Student: The site on this acetyltransferase from Bacillota mixes charged side chains, exposed backbone and nonpolar patches. How can a minibinder repay the cost of displacing water from such a surface?

The target is: MKIRNACKEDAQQLIAIYASYVEKTAITFEYQVPSLEEFEERIEKTKQKFPYLVAEEEGILQGYAYASVYYNHAAYDWTVELSIYIKEEARGKHIGSQLYASLERNLQEAGFVNLLVCIALPNNASLTFHKKHGYEQVAHFKKVGYKFDKWYDIVWMQKRLLD

The 87-residue starting binder is: ETILELILKKMYKVTDGQLRWLIHRAIRYLKLMADEFLYPRGNEKAAEILREQVAILERLAKKDEYSEEDKKELKKAAKKAIETVKQ

A model of the two together, with the target as the first chain:
């Protein structure tokens, strides 16, 4: 298992991981799987400002995680939103923990302070995972996401890297 | 601690990718400071000096790797910016 920076050549495998989330779940509120070119562009633009990491085992990507803008105002430049997606057959193998350990270390080394995650409910696995990694629920928005002809609540969880 | 001070503290301790992230945050900070020095402070000279450092940082932000010369240039720009912001 190797945690490394993503490159645009990873996009094809990452789309395969992400597509199942888009098509089958409300874990992402995106309605359509992005094109290869669009996904490549997302990786390259994110890498300019934030970490974008993949978990690789002998050329096969097992999952990925990245940080992104929380909100586009300078006052929030110390704050990021995190996203993580694990290949279905790779779940339960501590890949998420290894990705997050590396992601958080990179963010801390670069001076980021607030790590935020947005989780659509129900998702007890994600809530348990984030609580285990030191995140605390700080907000609950009722019926704000719409997908599959259904309304979803979201929660926000936060971890501060400074006291 | 400002983003400029963080750069000076960490620039030889972080990866080039992490340094690029710091440079992007410094660019936003300096643009805001330059605007503030111009209005309402009315200090056009300070604003111009800060915008000169922004131009240097914007060029550096386009690079994927940083040579020792690049890091010397970044260090000089950050120090000049800190000095100017304290006016």
């Amino acid at each position: 298992m190797k945690i490394r920076n993503a490159c645009k050549e990873d996009a094809q495998q990452l789309i395969a991981i992400y597509a199942s989330y888009v098509e089958k779940t409300a874990i992402t509120f995106e309605y359509q799987v992005p094109s290869l070119e669009e996904f490549e562009e997302r990786i390259e633009k994110t890498k300019q400002k934030f970490p974008y990491l993949v978990a690789e085992e002998e050329g096969i990507l097992q999952g990925y995680a990245y940080a992104s803008v929380y909100y586009n105002h300078a006052a929030y430049d110390w704050t990021v939103e995190l996203s993580i997606y694990i290949k279905e057959e790779a779940r339960g193998k501590h890949i998420g923990s290894q990705l997050y350990a590396s992601l958080e270390r990179n963010l801390q080394e670069a001076g980021f302070v607030n790590l935020l995650v947005c989780i659509a409910l129900p998702n007890n696995a994600s809530l348990t995972f984030h609580k285990k990694h030191g995140y605390e629920q700080v907000a609950h928005f009722k019926k704000v996401g719409y997908k599959f002809d259904k309304w979803y609540d979201i929660v926000w969880m936060q971890k501060r890297l400074l006291d | 601690e400002t983003i400029l001070e963080l750069i000076l503290k960490k620039m030889y301790k972080v990866t080039d990718g992490q340094l690029r992230w710091l440079i992007h945050r410094a660019i936003r900070y300096l643009k805001l400071m330059a605007d503030e020095f111009l209005y309402p402070r009315g200090n056009e000279k300070a604003a111009e000096i800060l915008r000169e450092q922004v131009a240097i940082l914007e060029r550096l932000a386009k690079k994927d790797e940083y040579s020792e010369e690049d890091k010397k240039e970044l260090k000089k720009a950050a120090k000049k910016a800190i000095e100017t912001v304290k006016q």

Tutor: It has to match both shape and polarity. All the structures and outcomes here are computed predictions, with no assay behind them. At the start, the binder's helix 2 presents Q18, R20, W21, L22, H24, R25 and R28 to the target, while helix 1 adds L6 and K10. Each round makes substitutions in the best binder so far, the parent sequence, and is judged against it.

Student: Does the W21F and Y66F variant gain or lose affinity?

Tutor: It loses predicted affinity. Binder W21 hydrogen-bonds to the backbone of target K47 and lies against K49, F50, P51, N106 and A110, while Y66, in a binder loop, has no lasting contact. Phenylalanine is smaller than tryptophan and lacks its NH, so W21F is the likelier cause, but the pair is tested together and yields no reliable bound structure.

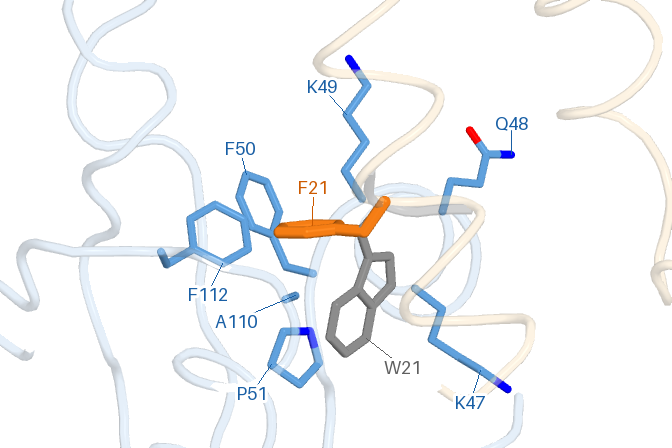
W21F overlaid on the parent's pose near target K47, F50 and P51, with the old side chain gray, the new one orange and target residues blue. Throughout, dashed lines are the polar contacts of just the one model drawn; the text counts only contacts that most of the models share.

Student: I'm thinking about E1P with K10G. Worth it?

Tutor: Probably not; binding is predicted to fall. Binder E1 only grazes target W78, whereas binder K10 hydrogen-bonds to the backbone of target E109. The variant's placement is uncertain. Glycine cannot supply that side-chain bond and may loosen helix 1, though the proline could also contribute.

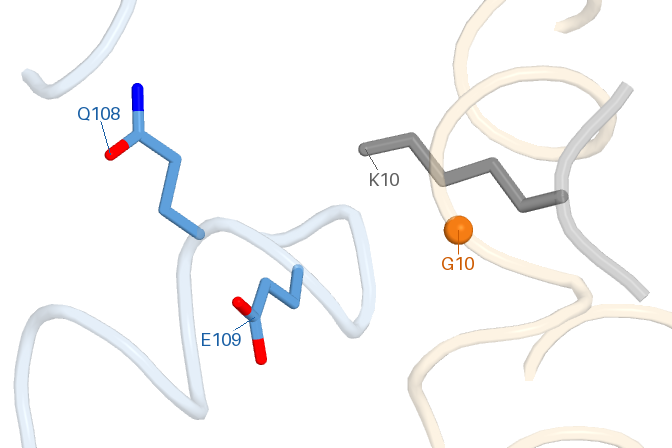
K10G beside target Q108 and E109.

Student: Do R25V and R28F weaken or strengthen the grip?

Tutor: They weaken the predicted grip. Binder R25 rests against target D77 and F112 and bonds to the A110 backbone. Binder R28 bonds to target N72, touches A74 and forms a salt bridge with D77. Nonpolar replacements cannot make these polar links, which may be why no clear binding mode emerges.

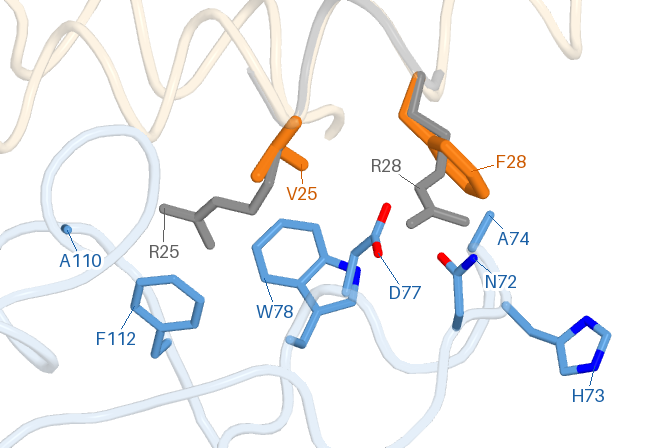
R25V and R28F overlaid on the parent's pose near target N72, D77, A110 and F112.

Student: Should H24D be avoided?

Tutor: Yes, computed binding drops. Binder H24 lies against target K49. An aspartate might seem a natural partner for lysine, but the variant cannot be placed reliably. Perhaps the ring's contact surface matters more than an opposite charge.

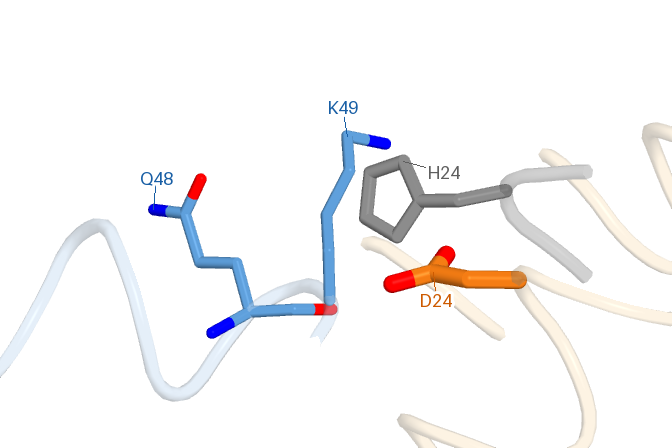
H24D beside target Q48 and K49.

Student: Does R28E reduce affinity?

Tutor: Yes, it is predicted to. The arginine's salt bridge to target D77 becomes impossible, and an acid would face an acid. Repulsion is plausible, although there is no dependable structure to show it.

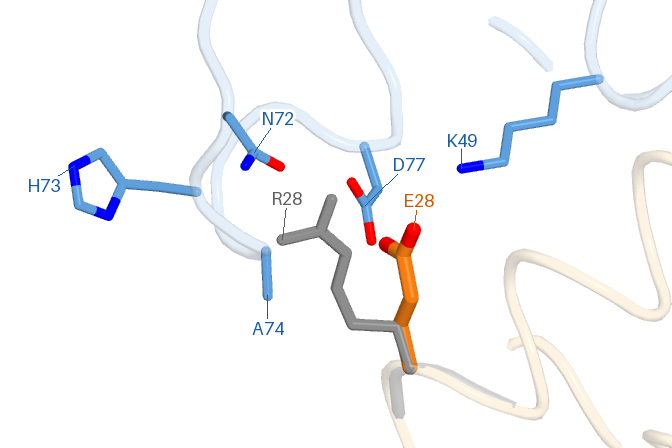
R28E overlaid on the parent's pose near target N72, A74 and D77.

Student: Up, down or flat: how does W21I affect binding?

Tutor: Down, in the prediction, and the bound arrangement is unresolved. Isoleucine is hydrophobic but has neither the broad ring that meets target F50 and P51 nor a donor for the K47 backbone. Greasiness alone seems insufficient.

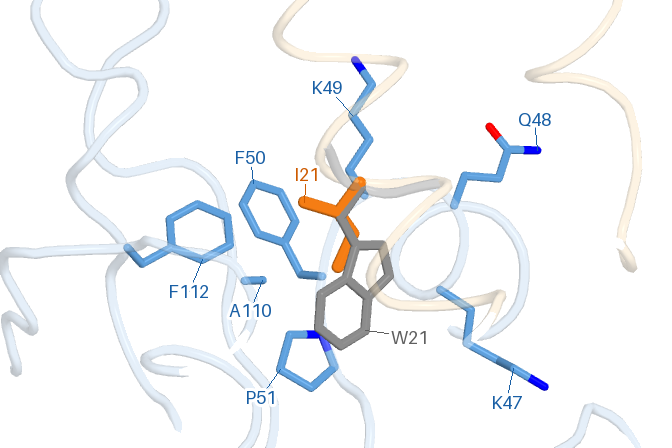
W21I overlaid on the parent's pose near target K47, F50 and P51.

Student: Is affinity gained or lost with Q18R and W21L?

Tutor: A loss is predicted, with no trustworthy geometry. Binder Q18 hydrogen-bonds to target N106 and E109, and the longer arginine may not fit that spacing. Leucine also gives up the tryptophan ring, so the blame cannot be divided. The starting design remains the parent sequence.

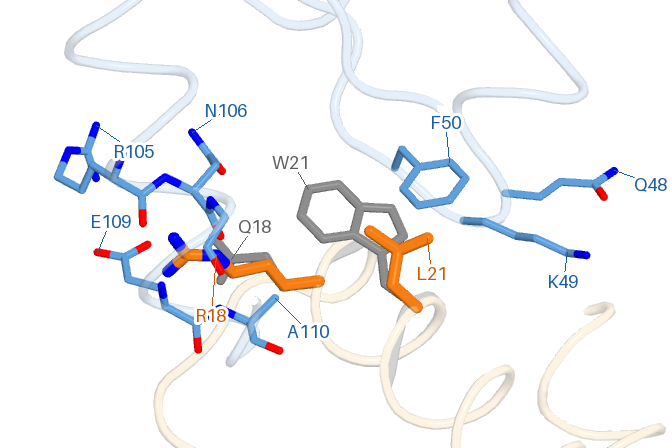
Q18R and W21L overlaid on the parent's pose near target F50, N106 and E109.

Student: Would G17Q with L32E be worthwhile?

Tutor: Probably, yes. A large gain in binding is predicted, and both are carried forward. Binder G17 has no steady contact, but Q17 reaches target N5 with a hydrogen bond. Binder L32 only brushes target A74, while E32 sits against it and bonds to its backbone. Binder R25 also gains a bond to the target's D77 backbone, and binder R28 shifts its packing from D77 to N72. Polar anchors toward both ends of helix 2 may seat it better, though neither substitution is tested alone.

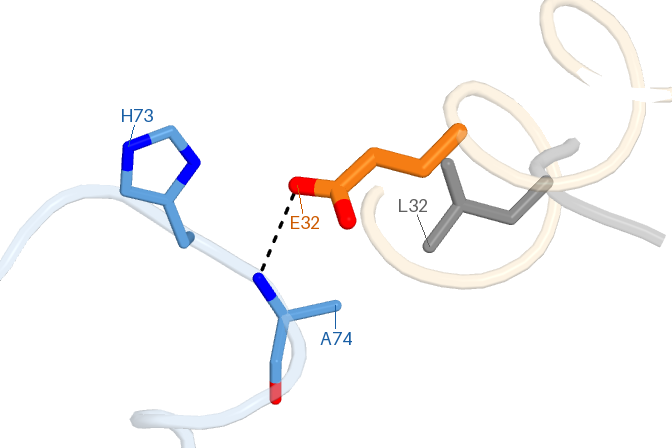
L32E beside target H73 and A74.

Student: Does E1M loosen or tighten the hold?

Tutor: It tightens the predicted hold and joins the parent sequence. Both glutamate and methionine merely skim target W78, so the contacts do not explain the gain.

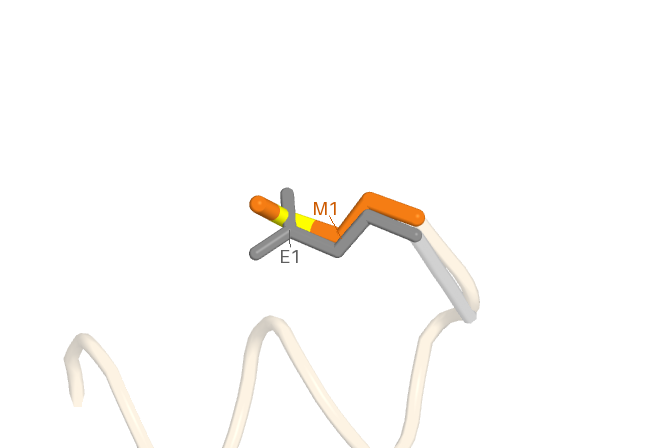
E1M, with no target residue close enough to draw.

Student: Should K10R with K72E be avoided?

Tutor: Not necessarily; the pair is predicted to be about neutral, and the parent sequence stays. Binder R10 keeps lysine's bond to the target's E109 backbone, suggesting that either long, positive donor serves. Position 72, on binder helix 4, has no steady target contact with either charge.

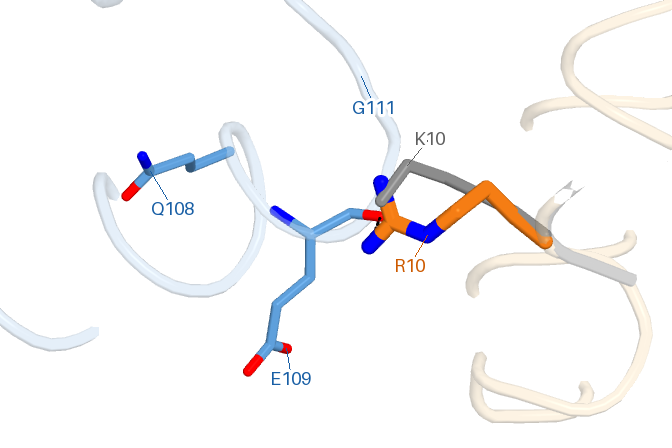
K10R beside target Q108, E109 and G111.

Student: Does K10Y lower affinity?

Tutor: Yes, predicted affinity falls sharply. Tyrosine loses the bond to target E109 and finds no stable replacement. Binder L6 also loses its contact with target W78, and binder Q18 switches its bond with target N106 to that residue's backbone. The rigid ring may disturb how helix 1 sits.

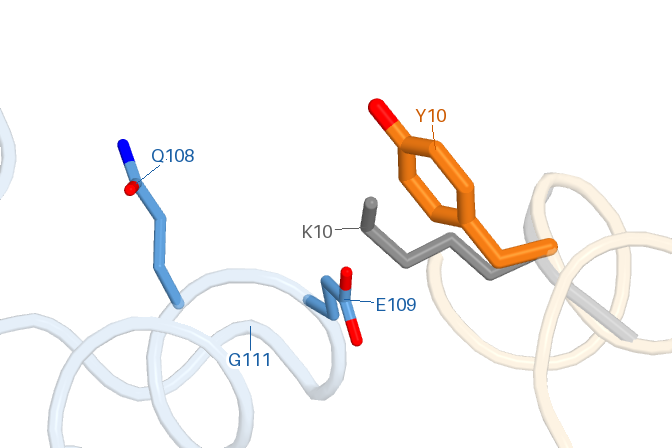
K10Y beside target Q108, E109 and G111.

Student: Is binding up, down or flat with V54I?

Tutor: Essentially flat, as computed, so it is not kept. Neither side chain, on binder helix 3, steadily engages the target, and the extra carbon appears tolerated.

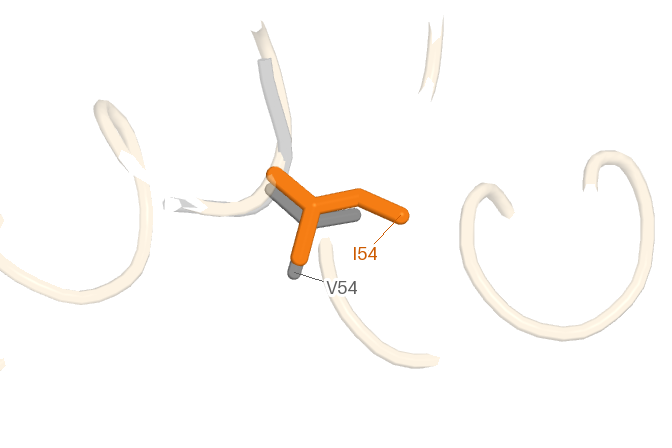
V54I, with no target residue near enough to show.

Student: Does R20A with L22K gain or lose affinity?

Tutor: It loses a great deal of predicted affinity. In the parent sequence, binder R20 leans on target Q48, and binder L22 now only lightly touches target A110. The variant has no convincing bound structure. Alanine removes contact surface and lysine may put a charge in a nonpolar spot; either or both could be responsible.

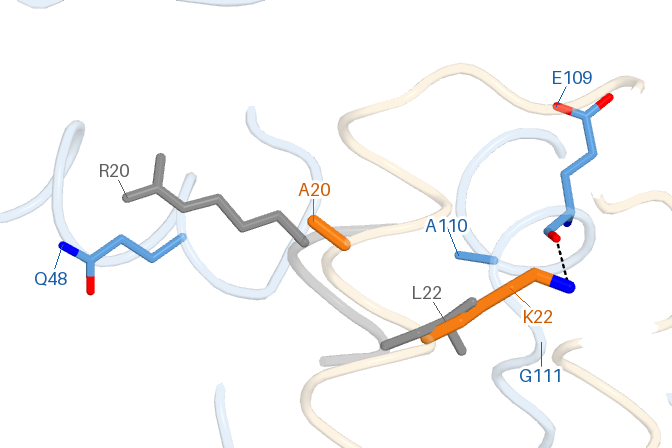
R20A and L22K near target Q48, E109 and A110.

Student: What about L22M? Worth it?

Tutor: Probably, yes. Stronger binding is predicted, and it enters the parent sequence. Methionine settles against target A110, which leucine scarcely reaches. Its longer, flexible chain plausibly closes the gap while staying nonpolar.

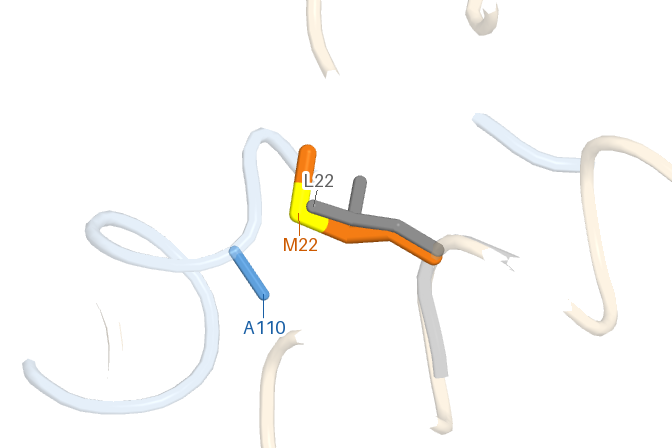
L22M beside target A110.

Student: Does W21F alone weaken or strengthen the grip?

Tutor: It weakens the modelled grip. Binder F21 still meets target K49, F50 and P51 and adds Q48, but loses the K47 backbone bond and the contacts with N106 and A110. Binder H24 also loses touch with target Q48. Tryptophan apparently bridges two stretches of the target that the smaller ring cannot span.

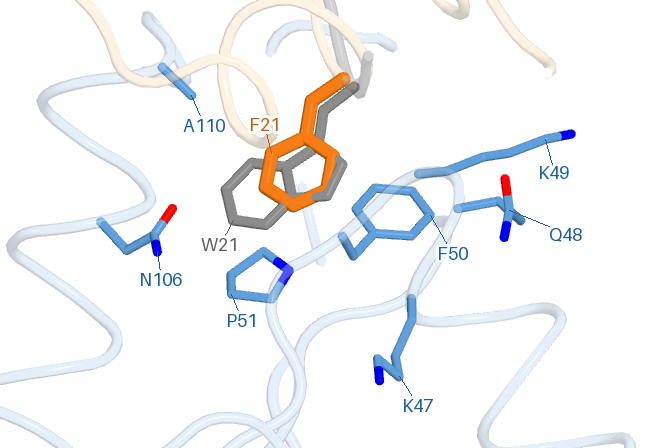
W21F among target K47, Q48, F50, P51, N106 and A110.

Student: Should L6A with E32D be avoided?

Tutor: Yes, expected binding drops steeply. Binder A6 no longer reaches target W78, although binder I3 picks up a contact there. Binder E32 lies against target H73 and A74 and bonds to the A74 backbone, whereas D32 only grazes A74. Binder Y29 loses its A74 contact too. Both replacements seem too short, but their shares of the loss are unknown.

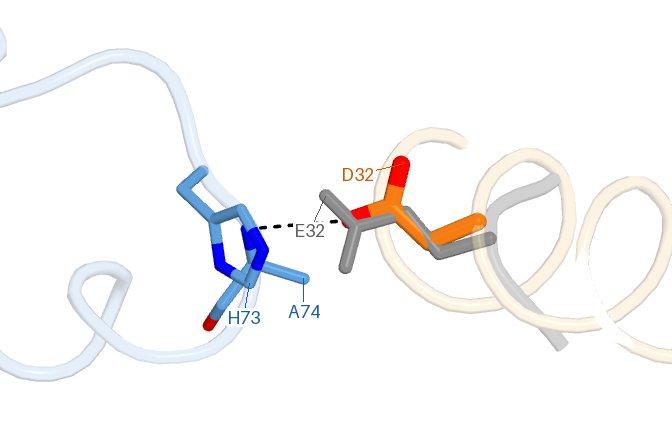
E32D beside target H73 and A74.

Student: Which design is best overall?

Tutor: The one carrying E1M, G17Q, L22M and L32E, which has a confidently modelled interface and is predicted to bind far better than the start.

Its sequence is: MTILELILKKMYKVTDQQLRWMIHRAIRYLKEMADEFLYPRGNEKAAEILREQVAILERLAKKDEYSEEDKKELKKAAKKAIETVKQ

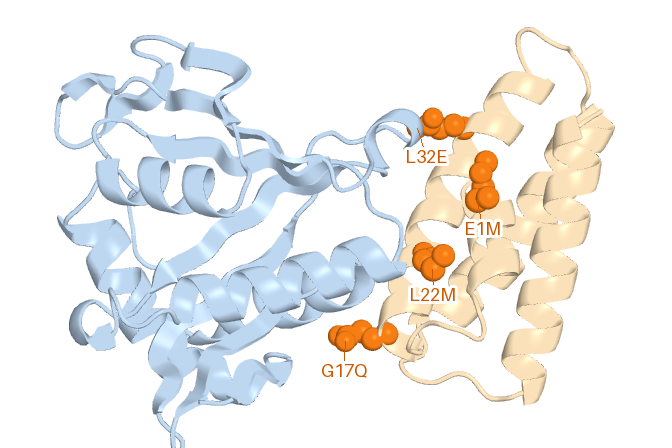
The final complex, with the target pale blue, the binder pale orange and side chains that differ from the start as orange spheres.

Student: What does this target want from a binder?

Tutor: The predictions favor a helix with a nonpolar center and long polar side chains around it, several of them bonding to exposed target backbone. At the center, binder W21 supplies a broad ring and a donor for target K47, while flexible M22 reaches target A110. Binder R25 and R28 engage the region around target D77, and binder R20 and H24 cover target Q48 and K49.

Toward the ends of that helix, the favored design has glutamines at 17 and 18 for target N5, N106 and E109, and glutamate at 32 for the target's A74 backbone. On helix 1, it has leucine at 6 for target W78 and a long donor at 10, lysine or apparently arginine, for the E109 backbone. Support for binder positions 6, 17, 18, 20, 25 and 32 comes only from contacts and paired substitutions.

The predictions argue against smaller residues at 21, acids at 24 or 28, and tyrosine at 10. More tentatively, they disfavor lysine at 22, glycine at 10, and shortened side chains at 6, 20, 25 or 32.